The target is a twin-arginine translocation pathway signal protein from Sphingomonadales: MPSRRSILLGVAGAGLALAGGGATWRVMRQPGRAIAPWTIDPVAPADPRLNALRYAILAPNPHNRQPWLIHLIGTDSVALSCDLAKRLPETDPFDRQITIGFGTFIELARIAAAEQGYRIEITPFPEGEPQPRLDRRPVALLRFHQDATVRHDPLFAAIVRRHTNRNIYDPAAPTARQLAMVGQHDAQTSADPRLLAGLRTLTVRAMTTETLLHRTYMESVNVMRIGAAEMDATPDGLPVGGPLIEGMHAAGLLDRRQMADPASMPFRMGLKMVQDGCGSVPAIIWITTPGNSRAEQLDAGRRYVRATLRAAALGLAICPMSQALQEYPEMANDFAAIHAMFGLGNGQRLQMLARIGTAAPVLPAPRWPLDNHLV

The starting design is a 70-residue minibinder: DIKEFSTDFYLLGKNFRASYKDGVFQVESLDDNADDLSDEDRDFILKAGKVHFNIQLFFEIEKRERERER

A model of the two together, with the target as the first chain:
Amino acid sequence: MPSRRSILLGVAGAGLALAGGGATWRVMRQPGRAIAPWTIDPVAPADPRLNALRYAILAPNPHNRQPWLIHLIGTDSVALSCDLAKRLPETDPFDRQITIGFGTFIELARIAAAEQGYRIEITPFPEGEPQPRLDRRPVALLRFHQDATVRHDPLFAAIVRRHTNRNIYDPAAPTARQLAMVGQHDAQTSADPRLLAGLRTLTVRAMTTETLLHRTYMESVNVMRIGAAEMDATPDGLPVGGPLIEGMHAAGLLDRRQMADPASMPFRMGLKMVQDGCGSVPAIIWITTPGNSRAEQLDAGRRYVRATLRAAALGLAICPMSQALQEYPEMANDFAAIHAMFGLGNGQRLQMLARIGTAAPVLPAPRWPLDNHLV
Amino acid sequence: DIKEFSTDFYLLGKNFRASYKDGVFQVESLDDNADDLSDEDRDFILKAGKVHFNIQLFFEIEKRERERER
Repeated sequence: MPSRRSILLGVAGAGLALAGGGATWRVMRQPGRAIAPWTIDPVAPADPRLNALRYAILAPNPHNRQPWLIHLIGTDSVALSCDLAKRLPETDPFDRQITIGFGTFIELARIAAAEQGYRIEITPFPEGEPQPRLDRRPVALLRFHQDATVRHDPLFAAIVRRHTNRNIYDPAAPTARQLAMVGQHDAQTSADPRLLAGLRTLTVRAMTTETLLHRTYMESVNVMRIGAAEMDATPDGLPVGGPLIEGMHAAGLLDRRQMADPASMPFRMGLKMVQDGCGSVPAIIWITTPGNSRAEQLDAGRRYVRATLRAAALGLAICPMSQALQEYPEMANDFAAIHAMFGLGNGQRLQMLARIGTAAPVLPAPRWPLDNHLV
Repeated sequence: DIKEFSTDFYLLGKNFRASYKDGVFQVESLDDNADDLSDEDRDFILKAGKVHFNIQLFFEIEKRERERER
């Protein structure tokens, strides 16, 4: 008796389930407008820049902020810059993660342009590399050249299938062959049990630090989209959904204020969920650079997105584990520990770390349409 | 014509079962010991369990209606 809790609500009859009928069916719906950009119109835009950029906006990026400002110049060029309002000053204080995101964007543009017979000439940071933060200067100038000799990239077909998967992964690791195919020249991979055990402990701790630190956690809360209606209205940020979450929200059991409050049940649920995700590591990929220049951050983004496209082509799930890589002071000990764990010194930087495995599929993350990025 | 229905859910690292049988709705812990739950935690779990149950029962009723229409 004392070891078991029965909680009686005391409502009889088969009709009980229909008491929430209208609200219940609405929590089952998927966002329609928010995921529409993942379905590419088979009629291509005449402008080759727009034809490439409609794929580039599908790029992974921190907190899904989608910071792309796209300035079309003449008939053949694009100036790409950062929407400074989309930076994450608490979590990403030196704009390292957002710059990696631009590297992923640029690589998707390159792959898509090549598919239509265009080579992109990429000039990174044509007005200098901003430090310590990104500013109004362009991140890149992209010039499109019609070039019948440009080779199609086989990864093009994977662009619309690539999704970050935050689910719990099957404990069985991908095969060594699959990991080699994902990493190639772009990323290192491992399923070494000793390394993974250390990383699970470290990344759970780092995620807990970020979640319990009010200023970094509130940056996440402020861009959470709770349910399909919020995702459709503002198709960026962190999707928080599914039938249980939407039902709890409709019933007043979960909202943004409660999710922000460490004493609340919704906060504790969210914390446990992200800790369990960080503990679910059947294998990893990671990317290092010799230093930490903006050019190196863009290169890490290029390499990361190529690895994610190969993972998608193999039916593998992938999810960044970025918390210990962050540069705010409270993370300093875990930052040092993870660099030591990978044997990194002499200015070397761990730019990306991700878990890779198999998992239940996910809906596409929300995206603004391309037009919303044109300036 | 559903006379009993049961569905499991996970909260706070613990497993629960929301069930209805013989006019009684209840939520029970599937773990060995749930005595560490506060009264506030129990109230929240009861309410969240009810939400989960209603969603899953709605799916079950909808499934049976589709089968009846075939």

The site has two parts. The target's N-terminal stretch runs from charged R4 and R5 through a short strand into a nonpolar loop. Its helices present M28, P243, L244 and a methionine cluster (M248, M265, M269) bordered by R268. The binder's helix touches both parts.

All structures and binding effects here come from computer prediction, not from experiments. Each mutant is made from and compared with the template, the best design so far.

## Mutant 1: positions 20, 44, 55

What does Y20->G/F44->D/I55->T do? Binder Y20 grazes target A14, F44 rests against the methionine cluster, and I55 meets target M28 and P243.

Prediction: The edits are expected to be damaging. D44 keeps only target M265, and T55 just brushes P243. Polar replacements probably cover these greasy surfaces poorly.

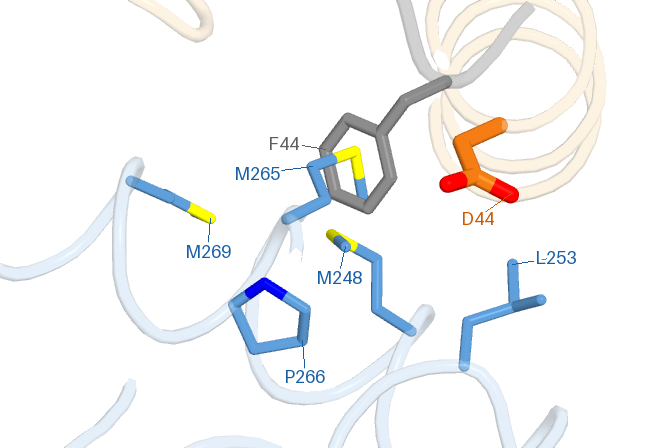
F44->D near target M248, M265 and M269, with the old side chain gray, the new one orange and target residues blue. These views use one predicted model apiece and draw its polar contacts as dashes; only those that persist from model to model count as bonds in the text.

## Mutant 2: positions 28, 32, 33

How does E28->D/D32->Q/N33->E fare? Of these residues, only E28 steadily engages the target, through a salt bridge to R4.

Prediction: The set is modelled as tolerated, and the template stays. The shorter D28 loses the bridge, suggesting it contributes little.

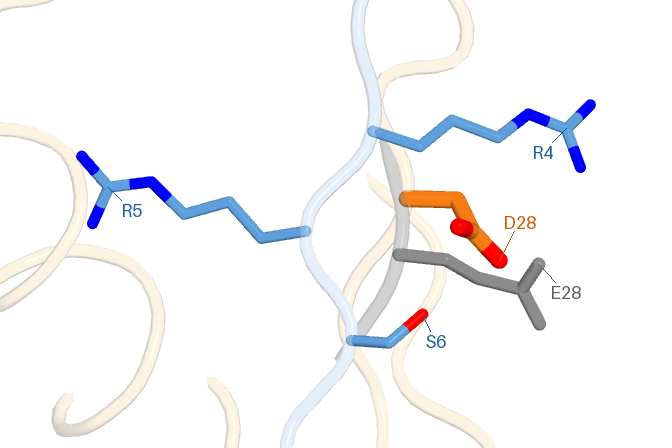
E28->D beside target R4, R5 and S6.

## Mutant 3: positions 10, 20, 26

What about Y10->I/Y20->L/Q26->Y? Binder Y10 hydrogen-bonds to target D276, while Y20 and Q26 skim target A14 and L8, respectively.

Prediction: This mutant is computed to stabilize the complex and becomes the template. I10 and L20 make no lasting contact, but Y26 lies against target I7 and L9. That nonpolar packing may explain the gain, though no edit is isolated.

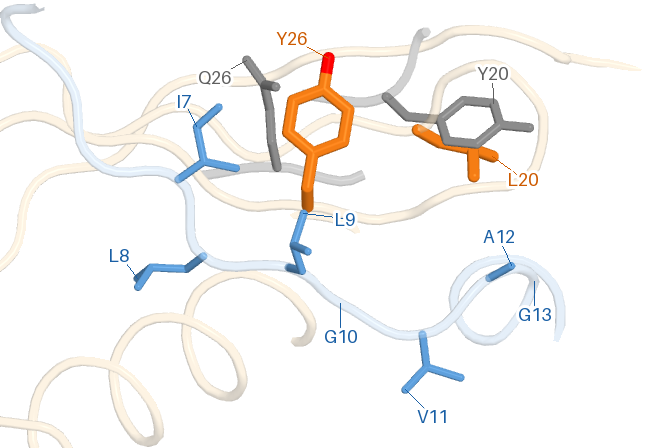
Q26->Y and Y20->L along target I7 to G13.

## Mutant 4: positions 26, 32, 44

What follows from Y26->W/D32->W/F44->K? Binder Y26 touches target I7 and L9, D32 grazes target R4, and F44 covers the methionine cluster.

Prediction: These edits are expected to be severely damaging. No reliable binding arrangement emerges, so new contacts are unknown. A charge among the methionines is one plausible cause.

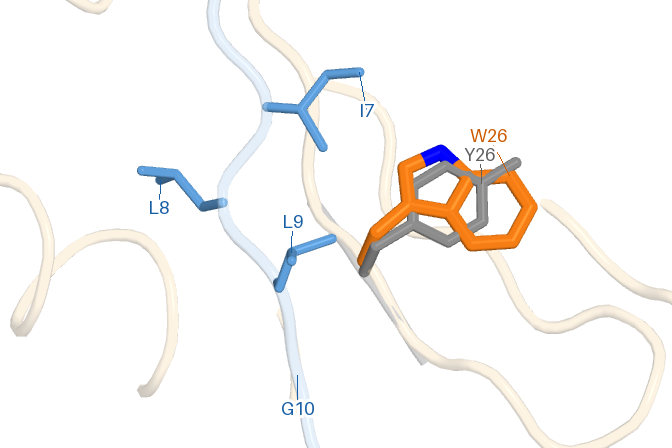
Y26->W laid onto the template's pose, by target I7 to G10.

## Mutant 5: position 20

Does L20->W matter? This binder strand leucine has no steady target partner.

Prediction: Tryptophan is modelled as tolerated and is not carried forward. It reaches target L16, apparently to little effect.

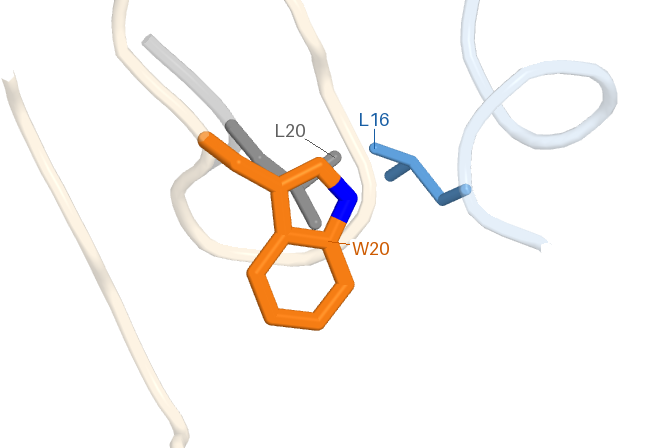
L20->W beside target L16.

## Mutant 6: positions 50, 51, 58

How does the binder's helix take K50->M/V51->N/F58->M? K50 contacts target A14, V51 sits against target L244 and G247, and F58 skims target A19 and A23.

Prediction: The combination is expected to destabilize the complex greatly. M50 and N51 make only glancing contacts, and M58 meets target G21. Polar asparagine may suit valine's nonpolar seat poorly, though the other edits could contribute.

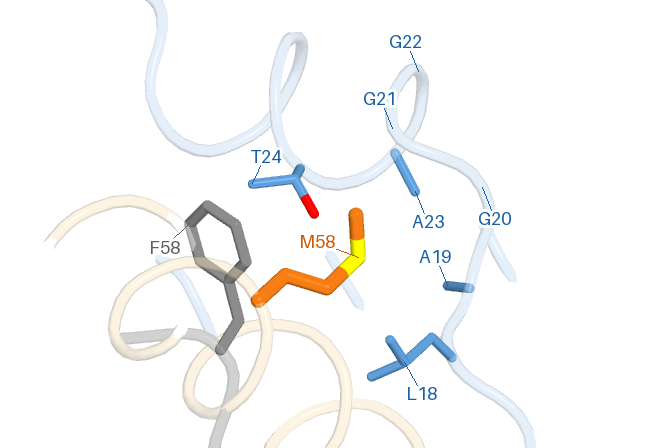
F58->M near target L18 to T24.

## Mutant 7: positions 23, 32, 55

What happens with G23->F/D32->W/I55->W? In the binder's loops, G23 brushes target A12 and G13, and D32 target R4. Helical I55 rests on target P243.

Prediction: The mutant is computed to be highly damaging. The binder cannot be placed with confidence, so crowding by the large rings is only a guess.

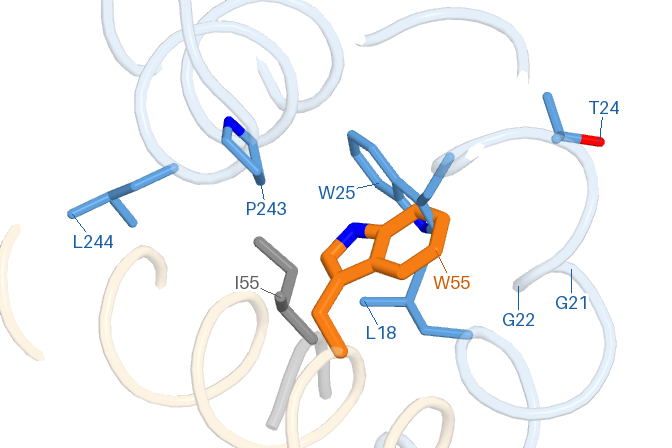
I55->W overlaid on the template's pose, near target W25, P243 and L244.

## Mutant 8: position 59

What does F59->L change? In the template, this helix residue lacks a consistent target contact.

Prediction: Leucine is expected to be tolerated, leaving the template unchanged. It touches target M28 without clear benefit.

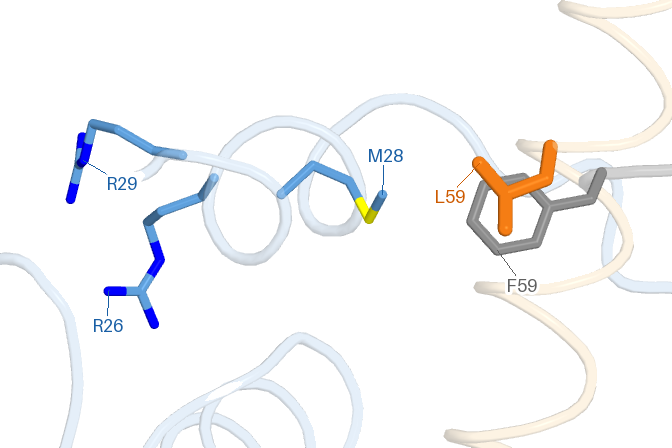
F59->L beside target R26, M28 and R29.

## Mutant 9: positions 20, 41, 54

How does L20->W/D41->E/N54->Q compare? Binder L20 has no steady partner, D41 meets target M265 and pairs with R268, and N54 grazes the target loop around L16.

Prediction: The trio is modelled as advantageous and forms the new template. W20 brushes target A14, and E41 retains the salt bridge. Q54 hydrogen-bonds to the backbone of target A17 and contacts target W25. Since L20->W alone changes little, the longer reach at 54 or 41 probably helps.

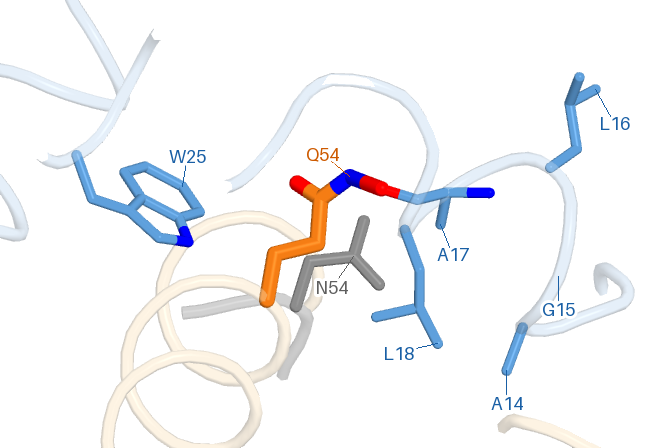
N54->Q with target A14 to L18 and W25.

## Mutant 10: positions 20, 42, 44

What comes of W20->Y/R42->Y/F44->Y? Binder W20 skims target A14, R42 lies against target L9, and F44 occupies the methionine cluster.

Prediction: The tyrosines are expected to destabilize the complex. Y20 has no steady contact, and Y42 meets target R5. Y44 hydrogen-bonds to the backbone of target L253 but loses M269, so its hydroxyl may draw the ring out of position.

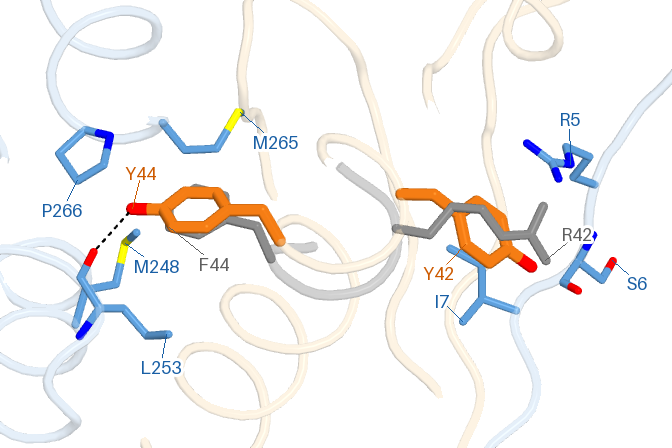
F44->Y and R42->Y with target R5, M248, L253 and M265.

## Mutant 11: position 11

What is the effect of L11->R? This binder strand leucine leans on target M269.

Prediction: The single edit is computed to be very damaging. R11 shifts to target L244, and neighboring binder L12 also loses M269. A long, charged side chain likely disrupts this hydrophobic patch.

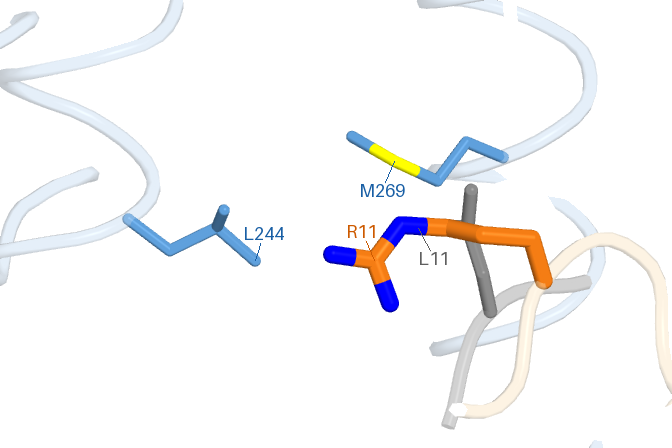
L11->R near target L244 and M269.

## Mutant 12: positions 44, 55, 58

Where does F44->V/I55->M/F58->D lead? Binder F44 covers the methionines, I55 touches target W25 and P243, and F58 meets target G22.

Prediction: Together they are expected to destabilize the complex sharply. There is no dependable pose to inspect, but losing both rings and adding a charge plausibly spoils the helix's nonpolar face.

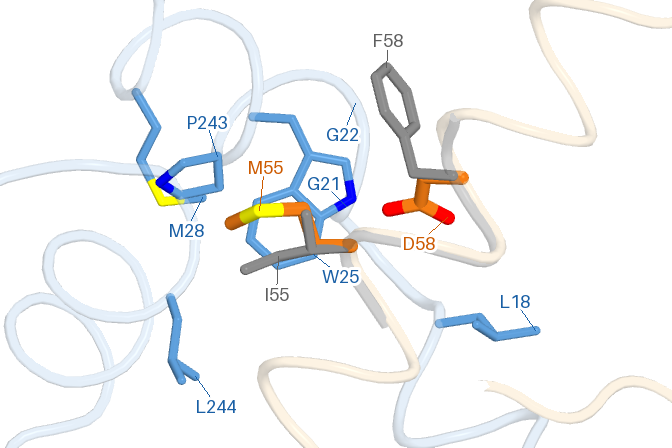
I55->M and F58->D laid onto the template's pose, near target G22, W25 and P243.

## Mutant 13: position 48

How does A48->V play out? This alanine in the binder's helix contacts target M248.

Prediction: Valine is modelled as advantageous and joins the template. It keeps M248 and adds target L244, probably filling spare hydrophobic space. Further along, binder F58 trades target G22 for T24, F59 gains target M28, and I55 loses target W25.

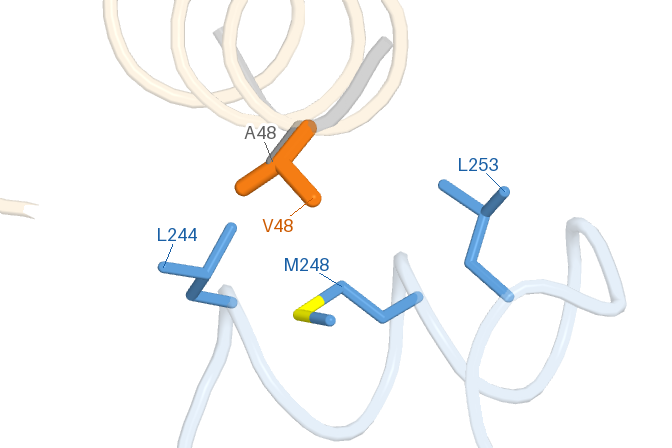
A48->V among target L244, M248 and L253.

## Mutant 14: position 34

What does A34->I bring? This binder loop alanine touches target I7.

Prediction: The edit is expected to be tolerated and is not kept. Isoleucine contacts target R5 instead, seemingly an even exchange.

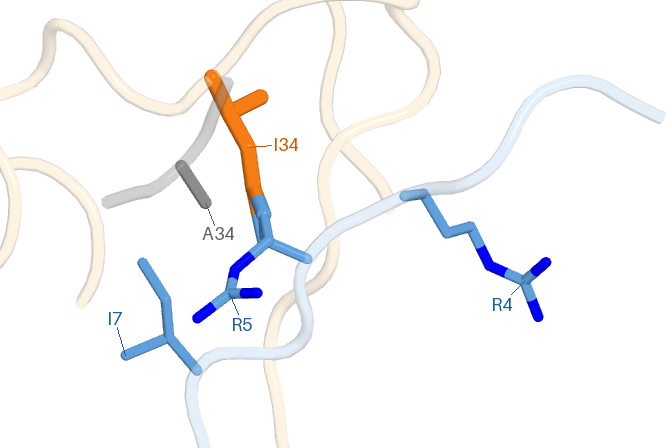
A34->I beside target R4, R5 and I7.

## Mutant 15: positions 32, 40, 61

What results from D32->E/E40->K/I61->A? Binder E40 touches target M265 and forms a salt bridge with R268, while D32 and I61 lack steady partners.

Prediction: These edits are computed to be tolerated, and the template stands. E32 reaches target S3. K40 sits near the like charge of target R268 but hydrogen-bonds to the backbone of target A263, which may compensate.

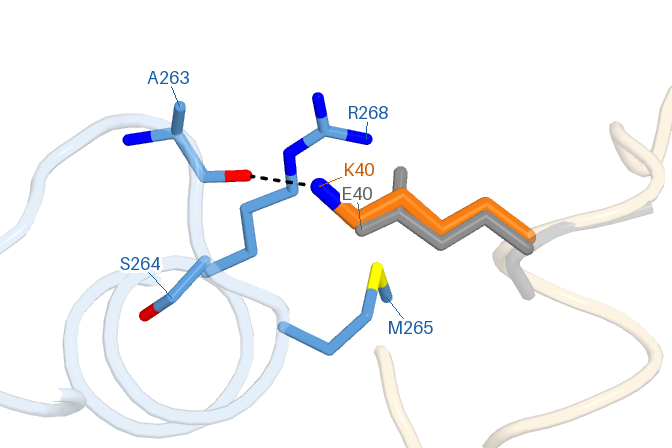
E40->K near target A263, M265 and R268.

## What this target wants

The best design carries Y10->I/Y20->W/Q26->Y/D41->E/A48->V/N54->Q and is predicted to form a far more stable complex than the start: DIKEFSTDFILLGKNFRASWKDGVFYVESLDDNADDLSDEERDFILKVGKVHFQIQLFFEIEKRERERER

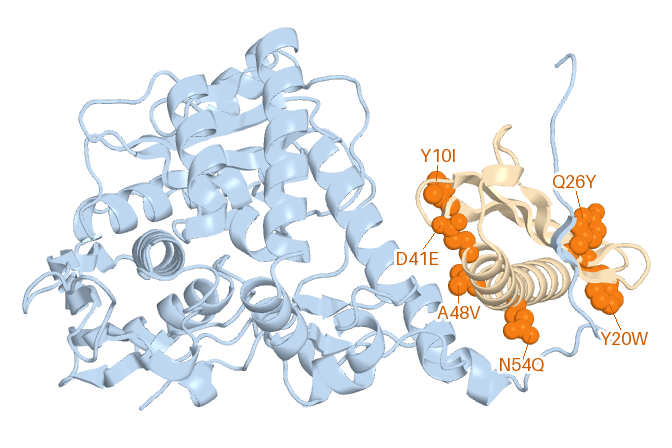
The final complex, with the target pale blue, the binder pale orange and side chains that differ from the start as orange spheres.

The predictions favor hydrophobic cover for the target's methionine cluster, supplied by binder L11, L12, F44 and V48. Single edits give the clearest evidence: leucine over arginine at 11, and valine over alanine at 48. Phenylalanine looks preferable at 44, since every mutant replacing it fares worse, though each carries other edits.

Grouped edits also point to nonpolar V51, I55 and F58 along the binder's helix, Y26 beside the target's strand, and Q54 near its loop, although Q54's hydrogen bond is not evident in the final model. Salt bridges from binder positions 28 and 40 appear dispensable, and positions 20, 34 and 59 accept other nonpolar residues.

The predictions disfavor charge at 11 and, less certainly, polar replacements at 44, 51, 55 and 58 or several bulky rings added at once.